How can a nanobody grip a row of helices where leucines, isoleucines and aromatic rings lie right beside charged groups? Burying nonpolar surface generally pays, while stripping water from a charge costs energy unless a partner is waiting. This is the puzzle set by our target, a Sel1 repeat protein from Pasteurellaceae.

Target sequence: MNWGIVYPQDYKKAKYYYELSANQGDSDAQLNLGTLYYNGKGVHQDSQKAKYYYELSANQGDSNALLYLADLYIFGKGVTRNQEKAEYYLRLSANQGNTKAIELLDILNKYPNK

Starting nanobody: DVQLVESGGGLVQPGGSLRLSCAASGDTRLISKMGWYRQAPGKQRELVATITVRGTTEYADSVKGRFTISRDNAKNTVYLQMNSLRPEDTAVYYCNAEVLRSVDPSQDYWGQGTLVTVSS

Backbone model:
Amino acid sequence: MNWGIVYPQDYKKAKYYYELSANQGDSDAQLNLGTLYYNGKGVHQDSQKAKYYYELSANQGDSNALLYLADLYIFGKGVTRNQEKAEYYLRLSANQGNTKAIELLDILNKYPNK
Amino acid sequence: DVQLVESGGGLVQPGGSLRLSCAASGDTRLISKMGWYRQAPGKQRELVATITVRGTTEYADSVKGRFTISRDNAKNTVYLQMNSLRPEDTAVYYCNAEVLRSVDPSQDYWGQGTLVTVSS
């Protein structure tokens, strides 16, 4: 598999195939489809749709989906900003060994709240 | 976005001292590291000093023992104390903040730069 090469003009093709796999319950496809909506690649950017697909993937135990849900709450993308909820998702992701989630929790605890 | 504002540059004699400040504002909660880089005329931008949110520091060999980086996490501000300045320290000094992103590589933010001139 040719890792990491998705040309910008091919995002619509990626969306089509991710939708097929996501509809069959593939958690990686749900995560990837959510990320297309998060970034507006091959679709109109839509953080609420990103949240929906991230929740589907997270409900299947995907630690990156939990990490990405936290991002939505940290920055208030498609949801009201909520650091307590973001930390909740980060802790769930970190408990599965996700090192990025662990690092983000560490950083958040070192800065005062705004 | 993160905005970085440097201050403290100026003209100083060899052997003198200056203290640079860099205040971060905006979406500062995920800053993992801040630091100072410099660019002299005709040279590439080079690392001077960095400090992590936990206080771990790194220095270029050329400034060890003369420069000290410190951080005030409550103010999201880093400082560079520059002692025993030499003409070869003359450069534009840039503040940098590395922001950790959940979705991919850390993103760097840069200040506009502040000129330090060391000349007799």
């Amino acid at each position: 598999m040719n890792w990491g090469i998705v040309y910008p003009q091919d995002y619509k093709k990626a969306k089509y195939y991710y939708e097929l796999s996501a509809n069959q319950g593939d958690s990686d496809a749900q995560l990837n489809l959510g990320t297309l909506y998060y970034n507006g690649k091959g679709v109109h950017q839509d953080s609420q749709k990103a949240k929906y697909y991230y929740e589907l993937s997270a409900n299947q135990g995907d630690s990156n989906a939990l990490l990405y849900l936290a991002d939505l709450y940290i920055f208030g993308k498609g949801v009201t900003r909520n650091q307590e909820k973001a930390e909740y998702y980060l802790r769930l992701s970190a408990n599965q060994g996700n090192t990025k989630a662990i690092e983000l929790l560490d950083i958040l605890n070192k800065y005062p709240n705004k | 976005d993160v905005q970085l504002v440097e201050s403290g540059g100026g003209l100083v004699q060899p052997g003198g001292s200056l203290r640079l400040s860099c205040a971060a504002s905006g979406d500062t909660r995920l800053i993992s590291k801040m630091g100072w880089y410099r660019q002299a005329p005709g040279k590439q931008r080079e690392l001077v000093a960095t400090i992590t949110v936990r206080g771990t520091t790194e220095y270029a060999d050329s400034v060890k023992g003369r420069f000290t980086i410190s951080r005030d996490n409550a103010k999201n501000t880093v400082y560079l104390q520059m002692n025993s300045l030499r003409p070869e320290d003359t450069a534009v000094y840039y503040c940098n903040a590395e922001v950790l992103r959940s979705v991919d590589p850390s993103q760097d933010y840069w200040g506009q730069g502040t000129l330090v001139t060391v000349s007799s």

Every structure and every change in binding here is computed, and none is measured. Numbering runs sequentially along each chain rather than by an antibody scheme. Substitutions are always in the binder, mostly in or near its interface, and each variant is built on and compared with the baseline, the best design so far.

Problem: True or false: compared with the starting baseline, Ser102→Asp in the CDR3 loop changes predicted binding very little.

Solution: False; predicted binding deteriorates. A neutral hydroxyl gives way to a negative charge, but neither design docks reliably, so no contact explains the loss.

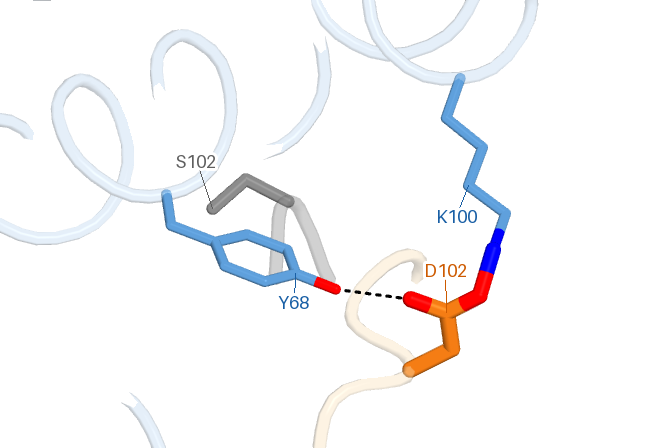
Ser102→Asp near target Tyr68 and Lys100, with the old binder overlaid on the new pose (old side chain gray, new orange, target residues blue). Only one of the repeated predictions is pictured each time, with dashes for its possible hydrogen bonds; some don't hold up in repeat predictions, and the text doesn't count them.

Problem: Determine whether Arg29→Ser + Val53→Phe + Ser102→Asp retains, exceeds or falls short of the baseline's predicted binding.

Solution: It is predicted to fall short. CDR1 loses a positive charge, CDR2 gains a ring and CDR3 gains an acid. Without a trustworthy complex, we cannot say which matters.

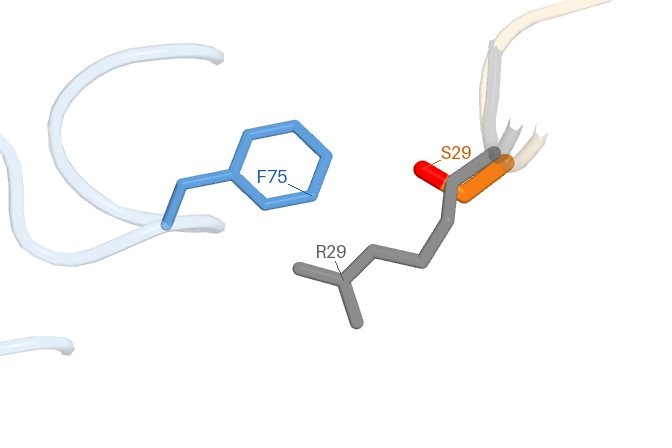
Arg29→Ser beside target Phe75, with the old binder overlaid on the new pose.

Problem: Consider Ser102→Glu. Is it worth making?

Solution: Probably not; binding is predicted to fall. Docking stays uncertain, but both acids now fare poorly on their own, which suggests that negative charge is unwelcome at this CDR3 position.

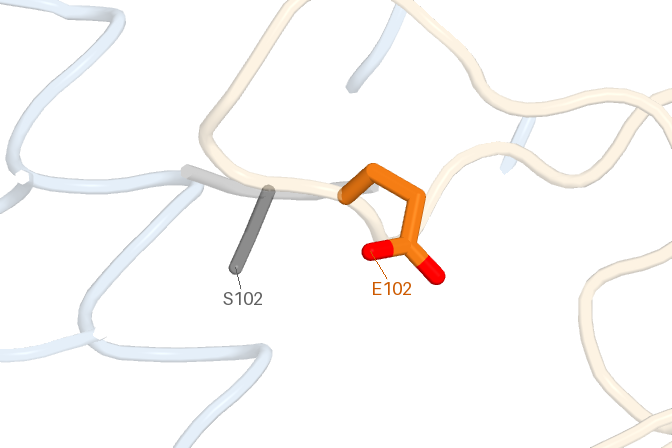
Ser102→Glu in overlay, with no target residue near enough to draw.

Problem: Does Gly26→Arg show enhanced predicted affinity over the baseline?

Solution: No, predicted affinity is comparable. A long cation replaces a flexible CDR1 glycine without settling the binder's placement. The starting design remains the baseline.

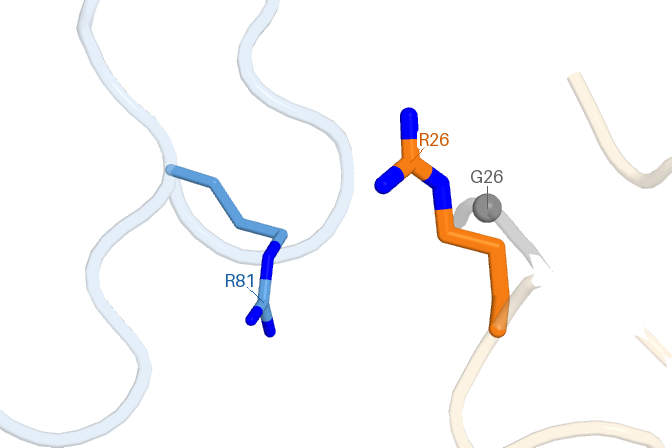
Gly26→Arg in overlay, near target Arg81.

Problem: If the baseline acquires Arg54→Lys + Ser102→Tyr + Val103→Tyr, which way does predicted binding move?

Solution: Downward, most likely. CDR2 keeps its charge and CDR3 gains two large rings, yet the extra aromatic surface produces no convincing complex to interpret.

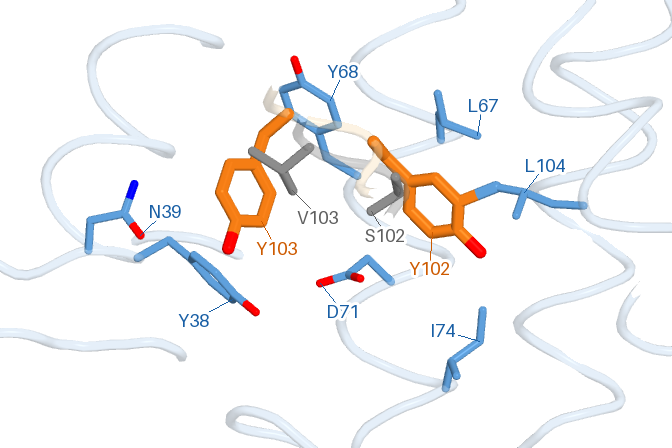
Ser102→Tyr + Val103→Tyr among target Tyr38, Leu67, Tyr68 and Asp71.

Problem: True or false: Leu100→Val in CDR3 leaves predicted binding nearly unchanged.

Solution: False; predicted binding improves greatly. A well-defined complex appears, with binder Val100 nestled against target Lys100, Glu103, Leu104 and Ile107. Valine is one carbon smaller than leucine and branches closer to the backbone, so it may let the loop sit nearer this helix while still covering nonpolar surface. This variant becomes the baseline.

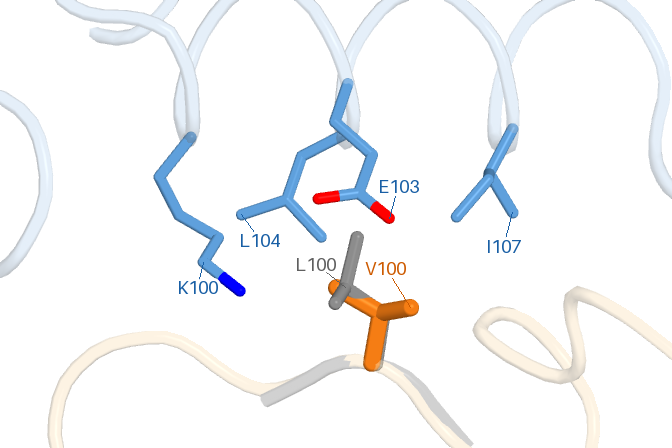
Leu100→Val with target Lys100, Glu103, Leu104 and Ile107.

Problem: Determine whether Ile31→Val + Val53→Ile + Ser106→His matches, beats or trails the baseline in predicted binding.

Solution: It trails by a wide predicted margin. In the baseline, binder Ile31 and Val53 both lean on target Tyr111, Val53 also meets target Lys110, and binder Ser106 grazes target Lys100. The variant no longer docks reliably. Perhaps the fit around Tyr111 is sensitive to a single carbon, though the bulkier histidine could also be responsible.

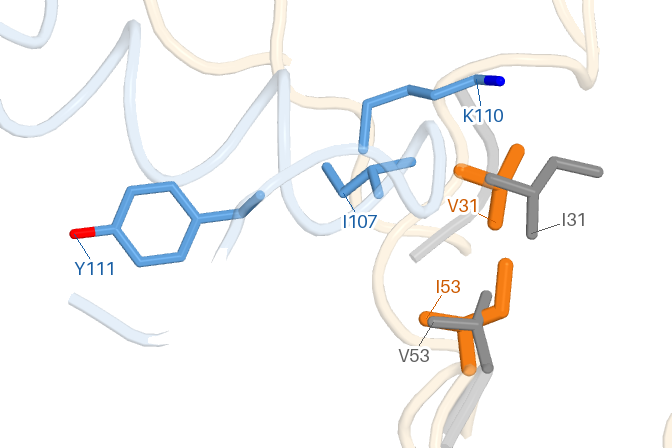
Val53→Ile + Ile31→Val near target Ile107, Lys110 and Tyr111.

Problem: What about Leu30→Phe + Arg101→Gln + Asp104→Glu? Is it worth it?

Solution: Probably not; weaker binding is expected. Binder Phe30 keeps leucine's contacts with target Phe75, Leu104 and Leu108 and adds Ile74, while binder Glu104 turns a glancing contact with target Asn39 into a hydrogen bond. But Gln101 gives up arginine's salt bridge to target Asp71, hydrogen bond to Tyr38 and packing on Phe75, making a backbone hydrogen bond to target Lys100 instead. Binder Asp27 and Arg29 also let go of target Phe75 and Ile74, respectively. These losses plausibly outweigh the gains.

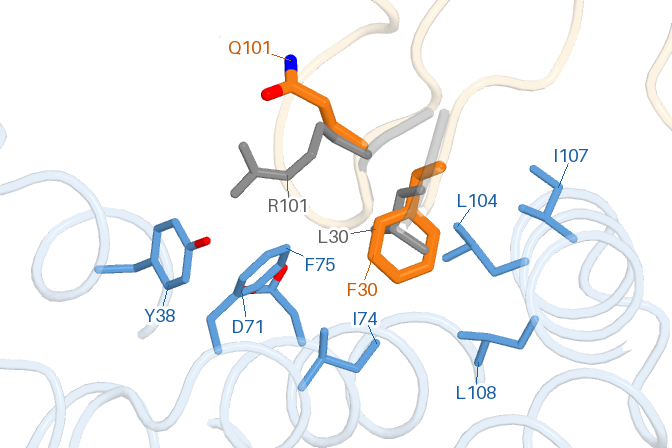
Leu30→Phe + Arg101→Gln with target Tyr38, Asp71, Phe75 and Leu104.

Problem: Does Arg29→Tyr in CDR1 enhance predicted affinity?

Solution: No, predicted affinity is diminished. Arginine rests against target Ile74 and hydrogen-bonds to its backbone, but lies near the like charge of target Arg81. Tyrosine removes that repulsion and lies against target Ile74, Phe75 and Arg81. However, the hydrogen bond goes, as does binder Ser102's contact with target Tyr68, and that may be too high a price.

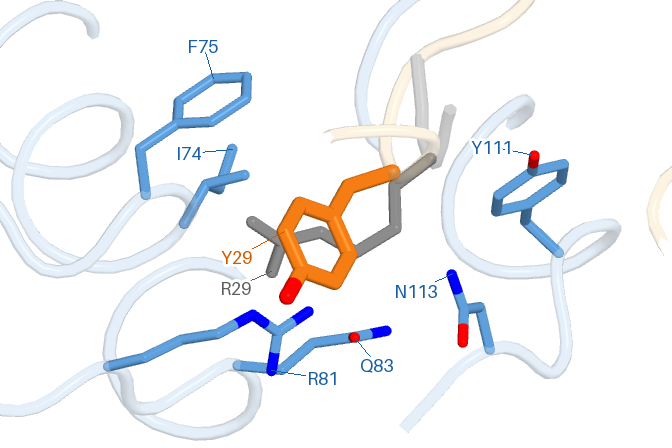
Arg29→Tyr beside target Ile74, Phe75 and Arg81.

Problem: Suppose the baseline takes on Arg29→Ser + Leu30→Tyr + Val100→Leu. Where does predicted binding go?

Solution: Most likely far downward. Binder Ser29 still touches target Ile74 but loses the hydrogen bond. Binder Tyr30 keeps leucine's partners and adds Ile74, bringing bulk and a hydroxyl to a greasy patch. Binder Leu100 keeps valine's partners except target Lys100. Undoing the earlier valine gain is a natural suspect, though it is not isolated here.

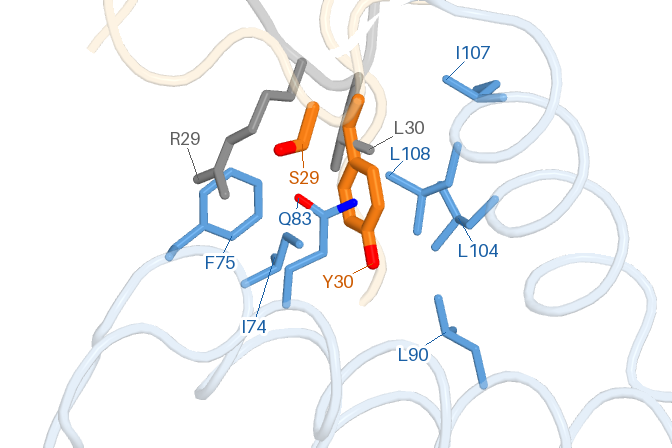
Leu30→Tyr + Arg29→Ser with target Ile74, Phe75, Leu104 and Leu108.

Problem: True or false: Ile31→Val + Ser102→Lys + Ser106→Thr makes little difference to predicted binding.

Solution: False; predicted binding deteriorates sharply, and the placement becomes uncertain. In the baseline, binder Ser102 tucks against target Leu67 and Tyr68 and hydrogen-bonds to Asp71. Lysine looks like a partner for that acid, but may be too long for the space. Trimming binder Ile31 beside target Tyr111 could also contribute, whereas binder Ser106 has only a faint contact to lose.

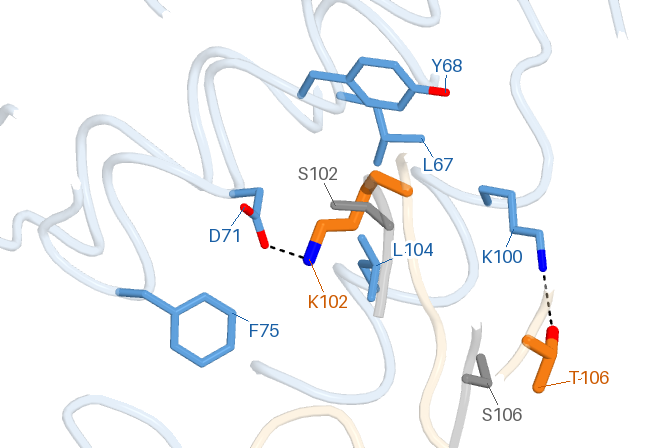
Ser102→Lys + Ser106→Thr near target Leu67, Tyr68, Asp71 and Lys100.

Problem: Determine whether Leu30→Asp retains, exceeds or falls short of the baseline's modelled binding.

Solution: It falls far short in the model. Binder Leu30 sits against target Phe75, Leu104 and Leu108, and with aspartate no dependable complex forms. The two side chains have similar branched shapes, so the likely cause is chemical: a carboxylate must shed water to enter this patch and finds nothing to pair with.

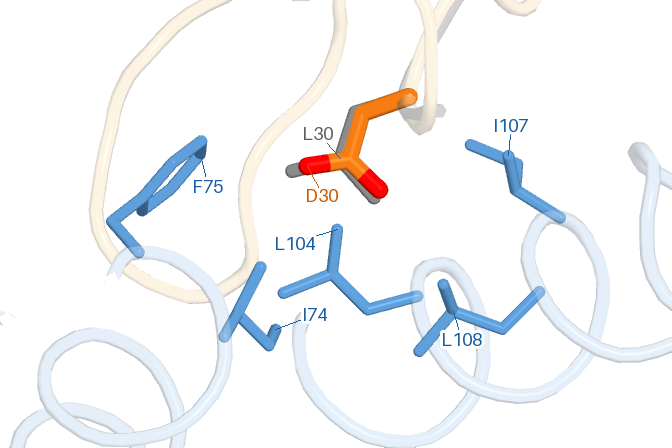
Leu30→Asp overlaid on the earlier pose, among target Phe75, Leu104 and Leu108.

Problem: Consider Arg29→Tyr + Ile31→Thr + Ser32→Asn, all in CDR1. Is it worth making?

Solution: Probably, yes; a gain in binding is predicted. Binder Tyr29 again trades arginine's hydrogen bond for packing against target Ile74, Phe75 and Arg81. Thr31 replaces isoleucine's packing on target Tyr111 with a backbone hydrogen bond, and Asn32 touches target Ile107 as serine does. Elsewhere, binder Leu30 reaches target Ile107 and framework Ala74 meets target Pro112.

Since Arg29→Tyr alone is unfavorable, one or both companions seem to make the difference, perhaps by reseating the loop. All three substitutions enter the baseline.

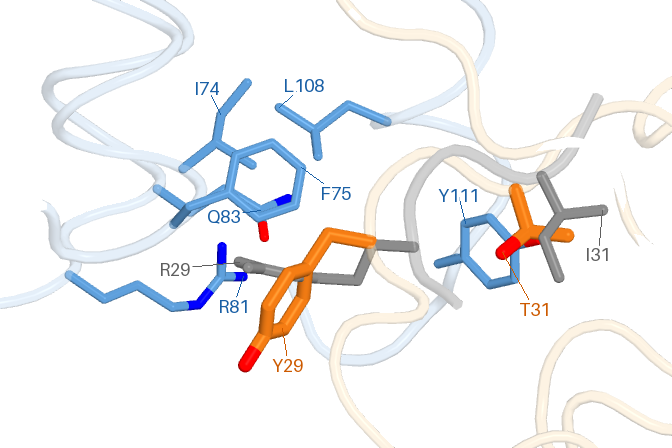
Arg29→Tyr + Ile31→Thr with target Ile74, Phe75, Arg81 and Tyr111.

Problem: Does Tyr29→Phe + Leu30→Ser + Arg54→Leu show higher computed affinity than the baseline?

Solution: No, computed affinity is much lower, and docking becomes unreliable. Position 29 loses only a hydroxyl, but leucine cannot keep binder Arg54's salt bridge to target Asp106, and serine is small and polar for the greasy patch under binder Leu30. That last change echoes Leu30→Asp and is a plausible, unproven cause.

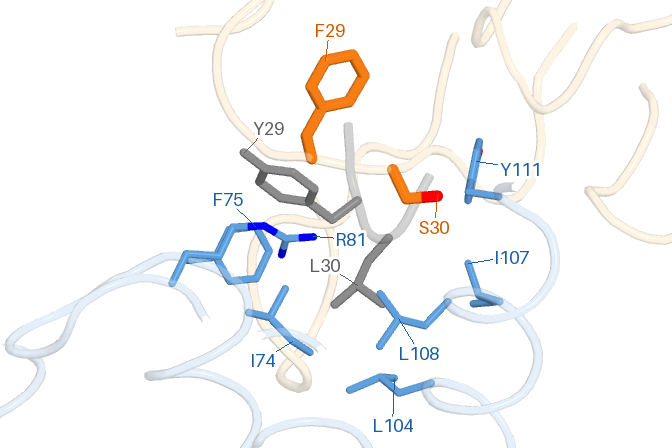
Leu30→Ser + Tyr29→Phe overlaid on the earlier pose, near target Ile74, Phe75, Arg81 and Leu104.

Problem: Imagine the baseline with Asp27→Gly + Arg54→Pro + Arg101→Gly. In which direction does predicted binding move?

Solution: Steeply downward, most likely, with no clear placement left. These substitutions remove the side chains by which binder Asp27 meets target Phe75, Arg54 pairs with target Asp106, and Arg101 engages target Tyr38, Asp71 and Phe75. Glycine also loosens a backbone and proline constrains it, so all three loops may change shape.

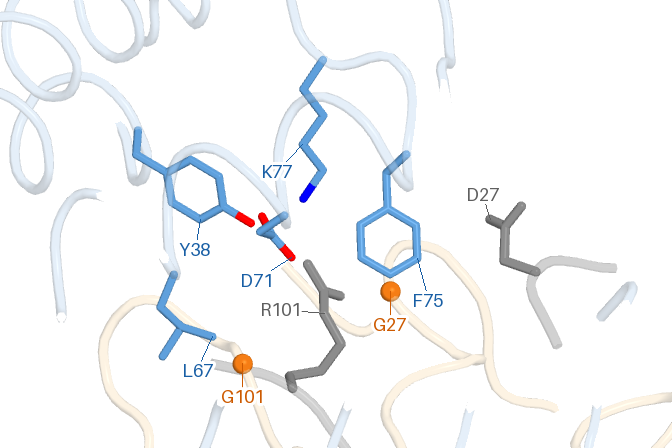
Arg101→Gly + Asp27→Gly near target Tyr38, Asp71, Phe75 and Lys77.

Problem: True or false: Arg54→Ser + Arg101→Tyr + Ser102→Ala hardly alters predicted binding.

Solution: False; predicted binding improves. Both arginines surrender their salt bridges, and the hydrogen bond to target Tyr38 goes too. Yet each arginine also sits near a like charge, Arg54 by target Lys110 and Arg101 by target Lys77. Now binder Ser54 only brushes Lys110, Tyr101 keeps the contact with target Phe75, and Ala102 meets target Leu67 and Asp71 where serine meets Leu67 and Tyr68.

Less repulsion and compact nonpolar packing may repay the lost bonds, though no single substitution can claim the credit. This variant becomes the baseline.

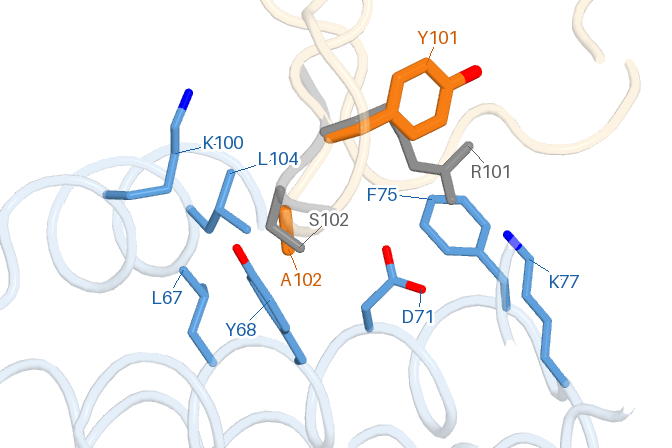
Arg101→Tyr + Ser102→Ala with target Leu67, Asp71, Phe75 and Lys77.

Problem: Determine whether Ser54→Leu + Ala102→Met + Asp104→Ser holds, raises or lowers predicted binding.

Solution: It lowers predicted binding greatly. Binder Leu54 now rests on target Lys110, and Met102 adds target Ala70, Ile74 and Leu104 to alanine's partners, along with a backbone hydrogen bond to Asp71. But binder Ser104 loses aspartate's hydrogen bond to target Asn39. Binder Thr31 and Arg71 also lose theirs to target Tyr111, and binder Val53 leaves Lys110. The larger side chains may win local contacts by levering the rest of the interface out of place.

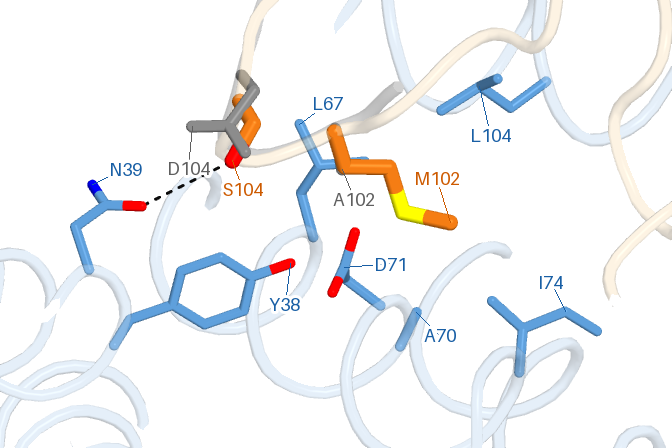
Ala102→Met + Asp104→Ser among target Asn39, Leu67, Asp71 and Ile74.

The best design overall therefore carries Arg29→Tyr + Ile31→Thr + Ser32→Asn + Arg54→Ser + Leu100→Val + Arg101→Tyr + Ser102→Ala. It is predicted to bind far better than the start, through a confidently modelled interface.

Final sequence: DVQLVESGGGLVQPGGSLRLSCAASGDTYLTNKMGWYRQAPGKQRELVATITVSGTTEYADSVKGRFTISRDNAKNTVYLQMNSLRPEDTAVYYCNAEVVYAVDPSQDYWGQGTLVTVSS

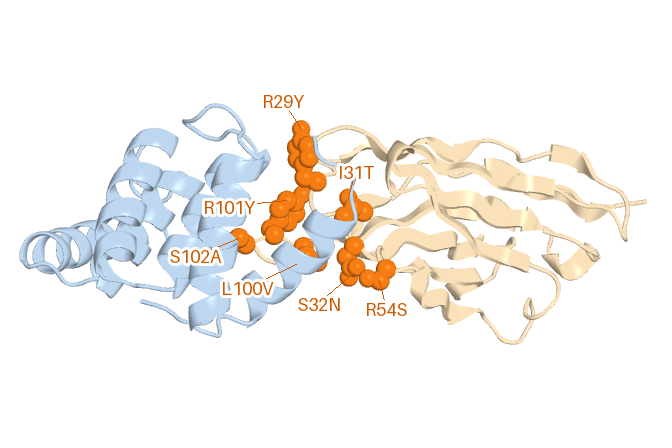
The whole final complex, with the target pale blue, the binder pale orange and the side chains that differ from the start as orange spheres.

What, then, does this target want? The predictions favor closely fitted aliphatic side chains on its nonpolar surface: binder Val100 against target Leu104 and Ile107, and binder Leu30 against target Ile74, Phe75, Leu104 and Leu108. Single substitutions support both choices. On the looser evidence of combined changes, they favor tyrosines at binder positions 29 and 101 around target Phe75, threonine and asparagine at 31 and 32, and small neutral residues at 54 and 102. At one edge, binder Thr31, Val53 and framework Arg71 and Asn73 gather around target Tyr111; at the other, binder Val103 lies on target Tyr38, Tyr68 and Asp71, and binder Asp104 hydrogen-bonds to target Asn39.

The predictions disfavor an acid at binder position 30 or 102 and leucine at 100. Variants with serine or a ring at 30, or bulk at 102, also rank lower, though always alongside other changes. A salt bridge beside a like charge appears dispensable, and extra local packing seems a poor bargain when it costs hydrogen bonds across the interface.